# Side-chain changes in a minibinder against an NTF2 fold protein

The starting design was a 79-residue minibinder with three helices. Its target was an NTF2 fold domain-containing protein from Flavobacteriales, and the sequence used may cover just one domain. All structures and binding effects described here are plausible computed predictions, not measurements.

Target sequence: MKKKFLLLICMLPALLLAQQGKNKPCNDKKRRIDELPCTIIERYGTDVIPDEETLIKYIDILINKRYSVDAEELKPYQISLIANEKVWKTVIKLNCRFCKAYININKNTGEVLNFYRSEE

Starting design: PPLSEEELIEMMKRMLVAQFYALAEMGNVTVLEQTRRILKKLADEPEARQFIKDVEPSLDEAIRVGRRRARELAREANQ

Here is the predicted structure of the unmutated complex.
């Protein structure tokens, strides 16, 4: 029992590597508005947006500029880390019925990777 | 000549750590970080807790090395 479980753990990196190789071909030039780049760039030794507090301030600016609205009216933001903790995903409920804004930001570089609106 | 349970476990740890460093040299931080997240969840199981605890320092180091390698590759791509 224990040995079988430990053997599965030892296979884990190889299984994840094989899964990575089955992904669809990467084409960042033809990327859809809601798709992340295949490679998430890291350029700096310290992340530009290291925590949620910093992220929220950045999102406030982006939302105010894009939609000309007081960002406080749209809080709380739904925040998560995706892409192996390299990308901040933020989902924001907009004032229109069932409308959401999606903002994906590179944690290390601060680059806005996706910024789009989706309707229900 | 059969290996003891302790010897088999040590061999499995060495094999696992070797995979970490191979991935680090490739700059494949994605797979290394996926591995870390899954192992942290599996560490709640008493059967694997010590095994995972024993390899975590090597995995953390491999991630640091892998991130450094990935940054080198990114700089070259930007030239």
């Amino acid at each position: 029992m224990k040995k079988k479980f430990l053997l599965l753990i030892c296979m884990l990196p190889a299984l994840l590597l094989a899964q990575q190789g089955k992904n669809k071909p990467c084409n960042d030039k033809k990327r859809r508005i809601d798709e992340l780049p295949c490679t998430i760039i890291e350029r700096y030794g310290t992340d530009v947006i290291p925590d949620e507090e910093t992220l929220i301030k950045y999102i406030d600016i982006l939302i105010n500029k894009r939609y000309s609205v007081d960002a406080e009216e749209l809080k709380p933001y739904q925040i998560s880390l995706i892409a192996n903790e390299k990308v901040w995903k933020t989902v924001i409920k907009l004032n229109c019925r069932f409308c959401k804004a999606y903002i994906n930001i590179n944690k290390n570089t601060g680059e806005v990777l996706n910024f789009y609106r989706s309707e229900e | 000549p059969p290996l003891s349970e302790e010897e088999l476990i040590e061999m499995m740890k060495r094999m696992l750590v070797a995979q970490f460093y191979a991935l680090a040299e490739m700059g494949n931080v994605t797979v290394l970080e996926q591995t870390r997240r899954i192992l942290k969840k599996l560490a709640d199981e008493p059967e694997a807790r010590q095994f995972i605890k024993d390899v975590e320092p090597s995995l953390d180091e491999a991630i640091r090395v892998g991130r450094r390698r990935a940054r080198e590759l990114a700089r070259e791509a930007n030239q």

The binder sat mainly along the hydrophobic helical stretch near the target's N-terminus. From its first helix, Ile9, Met12, Leu16, Phe20 and Leu23 covered a strip running from target Leu6 to Leu17, while binder Gln19 hydrogen-bonded to the backbone of target Cys10. Val31, Ile38 and Leu42 of the binder's second helix and Phe51 of its third lay against the same stretch.

## Leu16 to Phe

Changing Leu16 to Phe in the binder's first helix lowered predicted affinity. The leucine had rested against target Cys10 and Pro13, whereas the variant could not be placed reliably on the target. A rigid aromatic ring may be too bulky for this spot, although no dependable structure confirmed that. Leucine stayed.

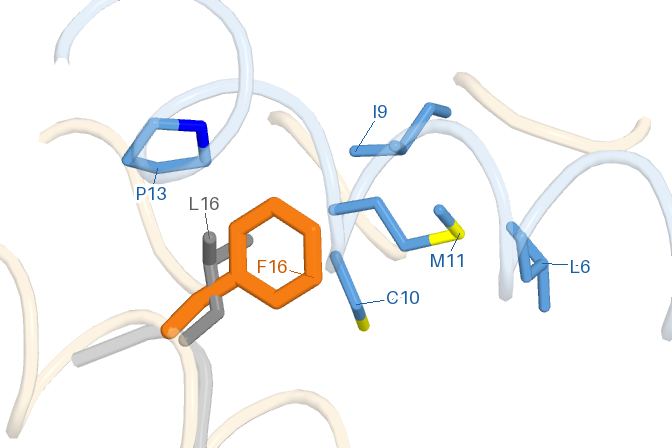
Leu16 to Phe, with the variant overlaid on the earlier pose, the old side chain in gray, the new one in orange, and target residues including Cys10 and Pro13 in blue. These views use one predicted model apiece and draw its polar contacts as dashes; the description keeps to bonds found in a majority of the models.

## Arg14 to Glu and Glu47 to Asp

With Arg14 changed to Glu and Glu47 to Asp, predicted affinity rose sharply. Arg14, in the binder's first helix, had lacked a stable partner, but Glu14 lay against target Lys65. In the binder's loop, position 47 moved from target Phe5 to Lys2. The whole binder also shifted, bringing its Met15 against target Cys10 and Glu111 and its Ala18 against target Tyr58.

Both new acidic side chains sat beside lysines, which suggests a better match of charges, though this variant alone could not apportion the credit. Both changes were carried forward in the best design so far.

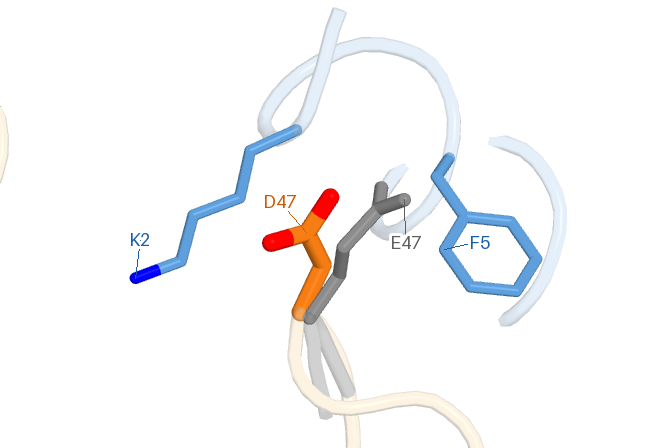
Glu47 to Asp beside target Lys2 and Phe5, with the old binder overlaid on the new pose.

## Ala22 to Leu and Leu23 to Lys

Predicted affinity fell steeply when Ala22 was changed to Leu and Leu23 to Lys. In the binder's first helix, Ala22 had grazed target Val48, Thr54 and Tyr58, and Leu23 had lightly touched target Pro13 and Leu17. The variant had no trustworthy binding arrangement. Leucine may have crowded a narrow space, or lysine may have put a charge against nonpolar surface. Neither change was kept.

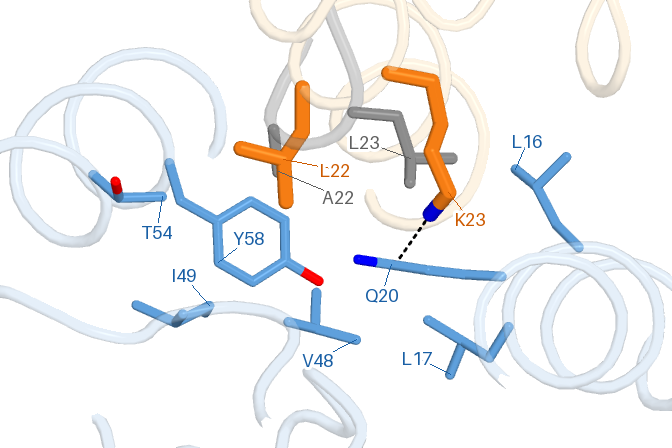
Ala22 to Leu and Leu23 to Lys, with target residues including Leu17, Val48, Thr54 and Tyr58.

## Ala22 to Gly and Phe51 to Arg

Pairing Ala22 to Gly with Phe51 to Arg gave much lower predicted affinity than the best design so far. Binder Phe51 had covered target Leu6, Ile9 and Cys10, while Ala22 had made only light contacts. After the changes, the binder's position was uncertain. Arginine is a poor match for such a greasy patch, and glycine tends to destabilize helices, so either could have contributed. The pair was discarded.

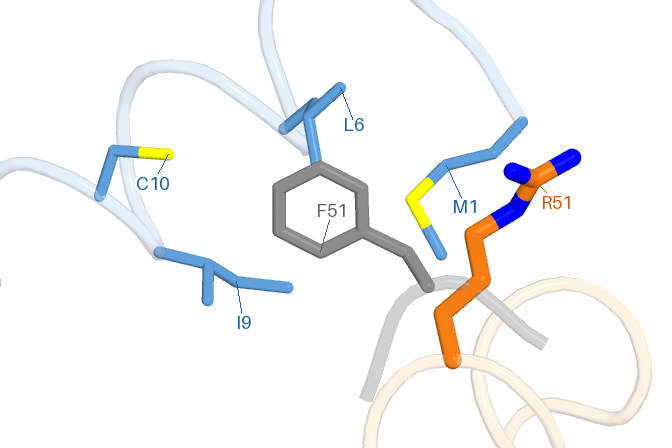
Phe51 to Arg near target Leu6, Ile9 and Cys10.

## Asp44 to Ser

The change of Asp44 to Ser left predicted affinity about the same. This binder loop position made no lasting contact with the target as either residue, which probably explains why losing its charge mattered little. Asp44 was retained.

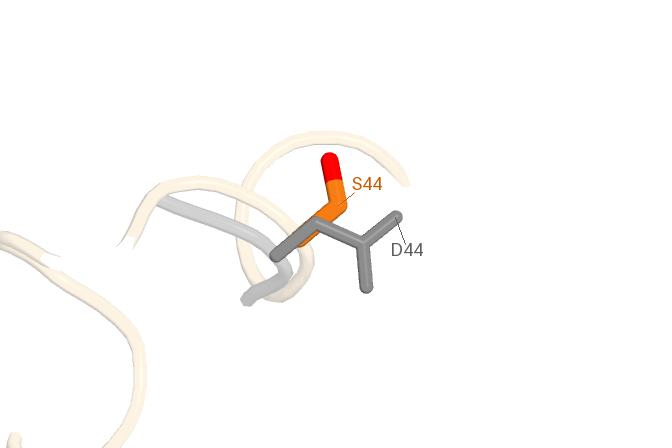
Asp44 to Ser, with no target residue near enough to draw.

## Lys41 to Ala

Predicted affinity held steady after Lys41, in the binder's second helix, was changed to Ala. Neither side chain engaged the target consistently. Its neighbor Leu42 lost contact with target Phe5, apparently at little cost. The change was not adopted.

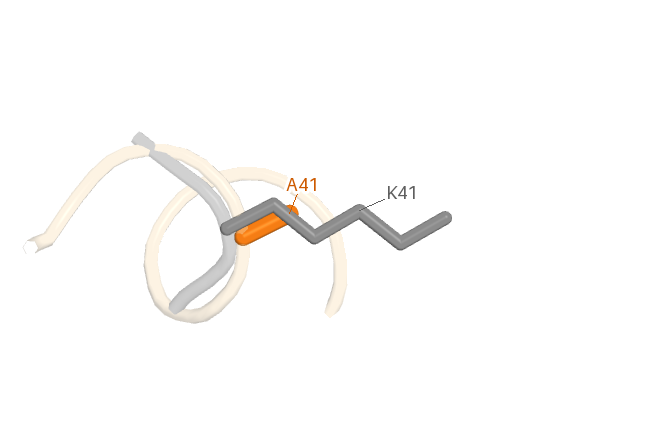
Lys41 to Ala, with no target residue within drawing range.

## Met15 to Ala and Val17 to Ile

Changing Met15 to Ala and Val17 to Ile, both in the binder's first helix, caused a large fall in predicted affinity. Met15 had reached target Cys10, Glu111 and Val112, whereas alanine only brushed target Tyr58, Leu62 and Val112. Val17 had just touched target Ile61, and isoleucine found no regular partner.

Binder Met11 gained contact with target Phe115, but binder Gln19 lost target Tyr58, and binder Leu42 lost target Phe5 and Ile9. Removing the long methionine plausibly left a gap, although the isoleucine may share the blame. Both changes were dropped.

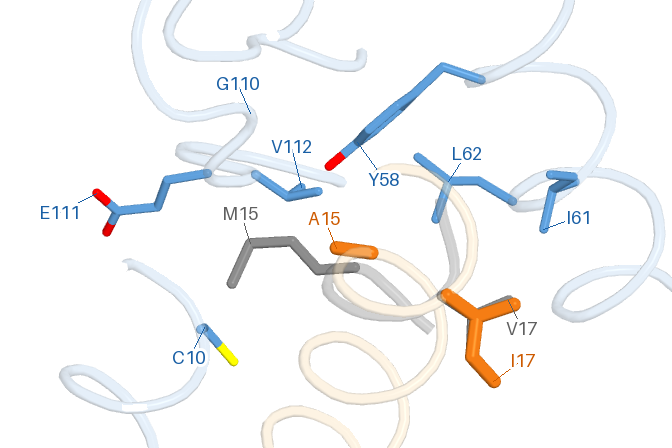
Met15 to Ala and Val17 to Ile, with target residues including Cys10, Ile61, Glu111 and Val112.

## Glu25 to Gln and Leu73 to Gln

The variant combining Glu25 to Gln and Leu73 to Gln had far lower predicted affinity. Glu25, in the binder's first helix, had formed a salt bridge with target Lys57, and Leu73, in its third, had leaned on target Arg43. Neither glutamine held a contact. The binder shifted, separating its Glu14 from target Lys65 and its Met15 from target Cys10 and Glu111.

Glutamine has roughly glutamate's shape without its charge, so the lost salt bridge is a reasonable explanation, but its effect could not be separated from that of losing Leu73. The earlier residues stayed.

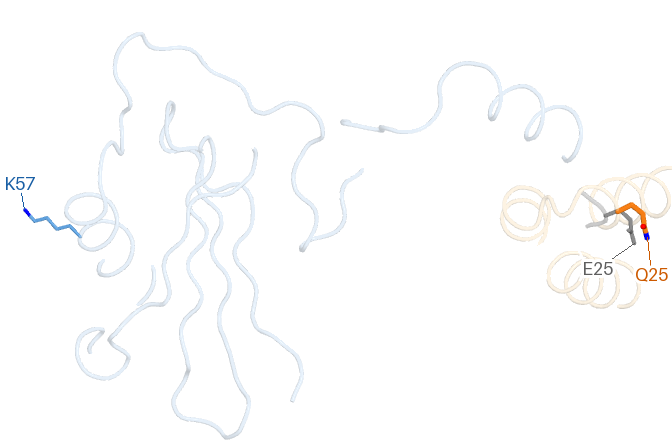
Glu25 to Gln beside target Lys57.

## Phe20 to Ala

Changing Phe20 to Ala raised predicted affinity greatly. In the best design so far, this ring on the binder's first helix had only skimmed target Pro13, and alanine made no stable contact at all. The gains appeared nearby: binder Leu16 met target Ile9, while binder Gln19 reached target Val48 and hydrogen-bonded to the backbone of target Ala14. Meanwhile, binder Glu14, Met15 and Leu16 lost contact with target Lys65, Cys10 and Pro13, respectively.

A bulky side chain that contributed little may have kept its neighbors from settling. This variant became the best design so far, carrying Ala20 along with Glu14 and Asp47.

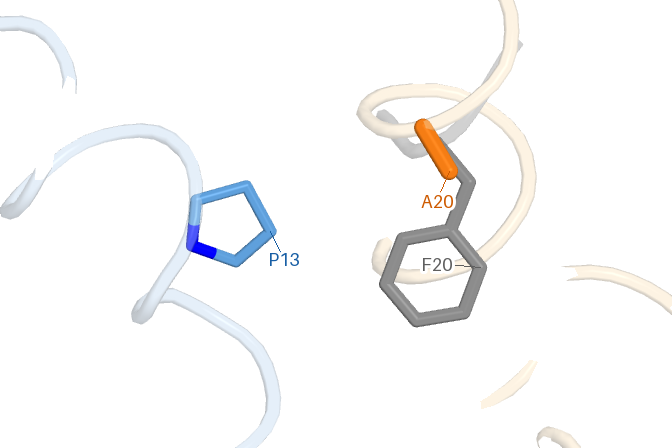
Phe20 to Ala beside target Pro13.

## Glu14 to Arg

Predicted affinity fell sharply when Glu14 was changed back to Arg. In the best design so far, binder Glu14 had formed a salt bridge with target Arg66. Arginine found no stable partner, and the binder moved, pulling its Met15 off target Glu111 and Val112 and its Ala18 off target Tyr58.

This single change isolated position 14 and suggested that it drove much of the earlier paired gain. A positive charge is probably unwelcome near target Lys65 and Arg66. Glu14 was kept.

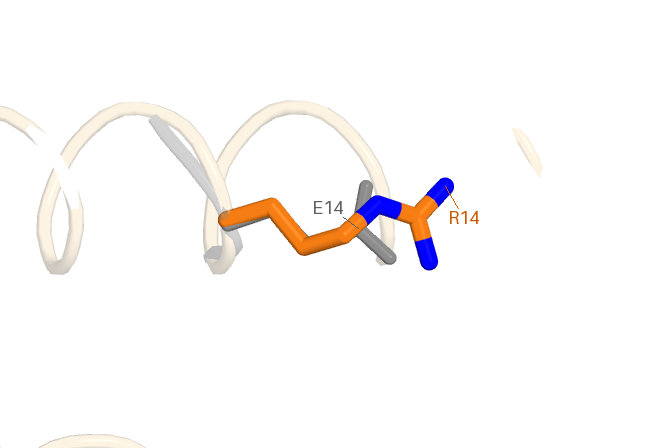
Glu14 to Arg, with the old binder overlaid on the new pose and no target residue close enough to draw.

## Ile9 to Leu

Changing Ile9 to Leu in the binder's first helix made no appreciable difference to predicted affinity. Isoleucine had packed against target Leu6, and leucine touched it more lightly. The site seemed to tolerate either hydrophobic shape, and Ile9 remained.

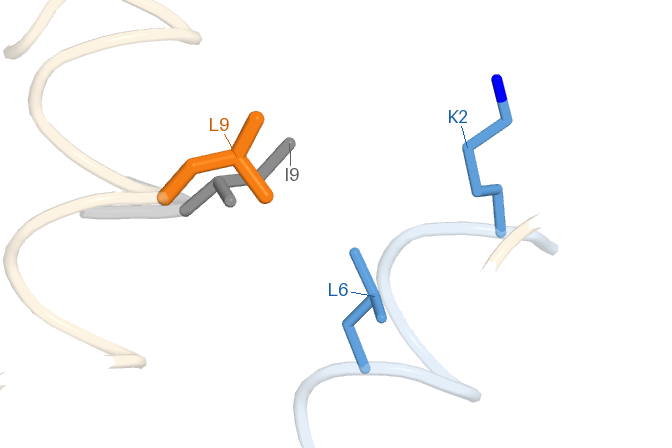
Ile9 to Leu near target Lys2 and Leu6.

## Leu23 to Ile

With Leu23 changed to Ile, predicted affinity was essentially unchanged. The binder's leucine had contacted target Pro13 and Leu17, while isoleucine kept only Pro13. Binder Leu16, Gln19 and Ala22 gained contacts with target Pro13, Met11 and Val48, respectively, perhaps offsetting that loss. Leu23 stayed.

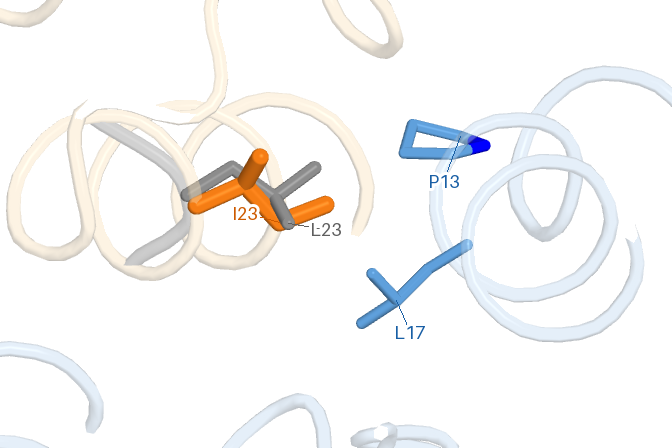
Leu23 to Ile beside target Pro13 and Leu17.

## Val31 to Ile

Predicted affinity was lower after Val31, in the binder's second helix, was changed to Ile. Both side chains lay against target Pro13, Leu16, Leu17 and Gln20, so the direct contacts did not explain the result. Binder Asn28 did lose contact with target Ile40, hinting that the extra methyl group nudged the adjacent loop. Valine was retained.

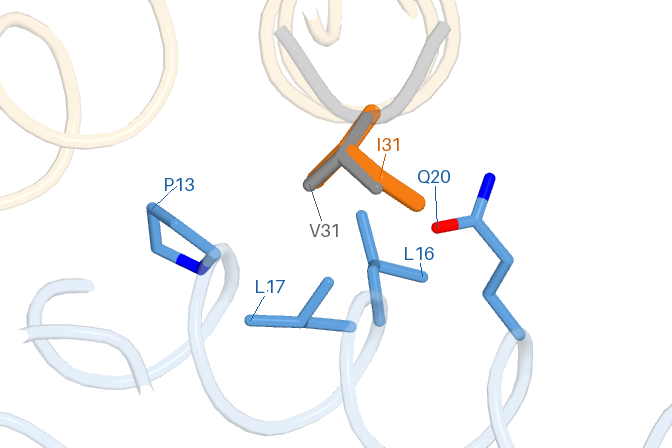
Val31 to Ile among target Pro13, Leu16, Leu17 and Gln20.

## Met26 to Lys

The Met26 to Lys variant showed a steep fall in predicted affinity. Methionine, at the end of the binder's first helix, had nestled against target Tyr44, Val48 and Pro50. With lysine, no reliable pose emerged. Both side chains are long and flexible, so the likely problem was burying a charge in a largely nonpolar site. Met26 stayed.

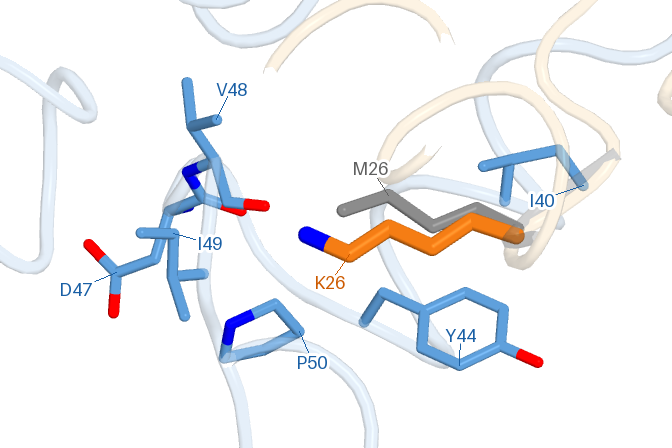
Met26 to Lys, with the variant overlaid on the earlier pose near target Tyr44, Val48 and Pro50.

## Met15 to Trp

Changing binder Met15 to Trp lowered predicted affinity. Methionine had rested on target Glu111 and Val112. Tryptophan spread across target Leu7, Cys10, Met11, Gly110 and Glu111, and hydrogen-bonded to the backbone of target Thr109 and Gly110. Around it, however, binder Met12 lost target Leu7, binder Gln19 lost target Tyr58, and binder Leu16 traded target Ile9 for Pro13.

The large ring seems to have made its contacts at its neighbors' expense, a reason to inspect the whole interface after any change. Methionine was kept.

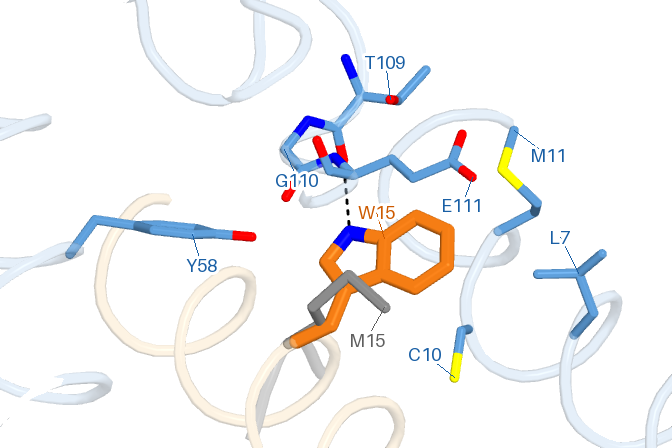
Met15 to Trp, with target residues including Leu7, Cys10, Thr109, Gly110 and Glu111.

## Asp47 to Gln

Predicted affinity stayed about level when Asp47 was changed to Gln. This binder loop residue switched from target Lys2 to Phe5. A negative charge therefore appeared dispensable here, consistent with Glu14 being the more important half of the earlier pair. Asp47 remained.

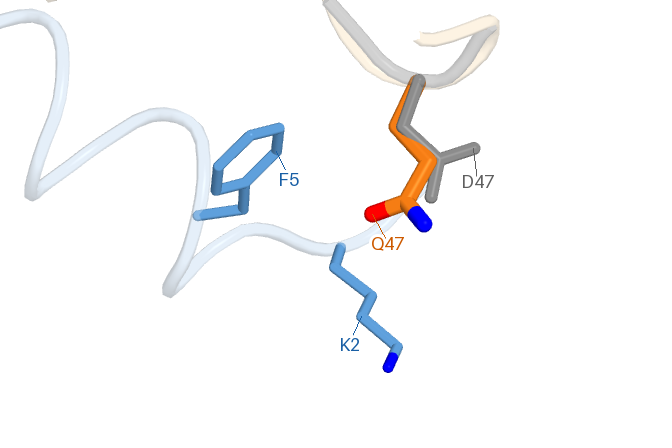
Asp47 to Gln near target Lys2 and Phe5.

## The resulting design

The best design overall carried Arg14 to Glu, Phe20 to Ala and Glu47 to Asp. Its predicted affinity was far higher than that of the starting design, and its interface was modelled with confidence.

Final design: PPLSEEELIEMMKEMLVAQAYALAEMGNVTVLEQTRRILKKLADEPDARQFIKDVEPSLDEAIRVGRRRARELAREANQ

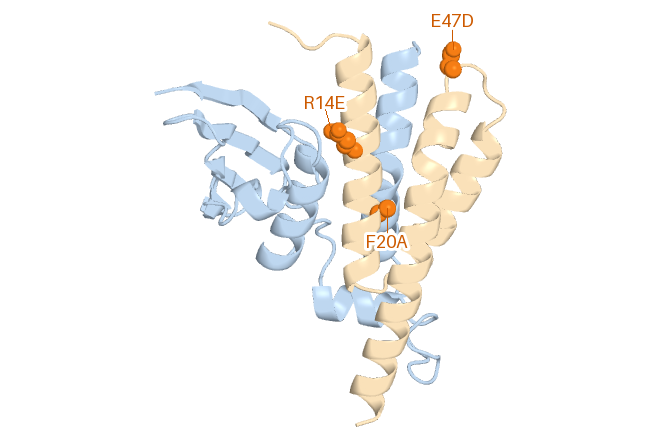
The whole final complex, with the target in pale blue, the binder in pale orange and the side chains that differ from the start as orange spheres.

## What this target wants from a binder

The predictions favor hydrophobic cover for the target's N-terminal helical stretch, supplied by binder Met12, Leu16, Leu23, Val31 and Phe51, with Gln19 adding hydrogen bonds to the target's backbone. The binder's first helix carries much of the interface and also reaches beyond that stretch, setting Met15 against target Glu111 and Val112, and Met26 against target Tyr44, Val48 and Pro50. Flexible nonpolar side chains appear to suit both places.

Around this core, the predictions favor acidic residues facing the target's basic ones. The clearest case is binder Glu14 opposite target Arg66, while binder Glu25 opposite target Lys57 has support only from a paired change. Small alanine is preferred to phenylalanine at binder position 20, whereas positions 9, 41, 44 and 47 showed some latitude, as did 23 between leucine and isoleucine.

The predictions argue against a positive charge at binder positions 14 and 26, and against added bulk at 15, 16 and 31. Positive charges at 23 and 51, replacing Ala22 and shortening Met15 also look risky, although each was tried only alongside another change.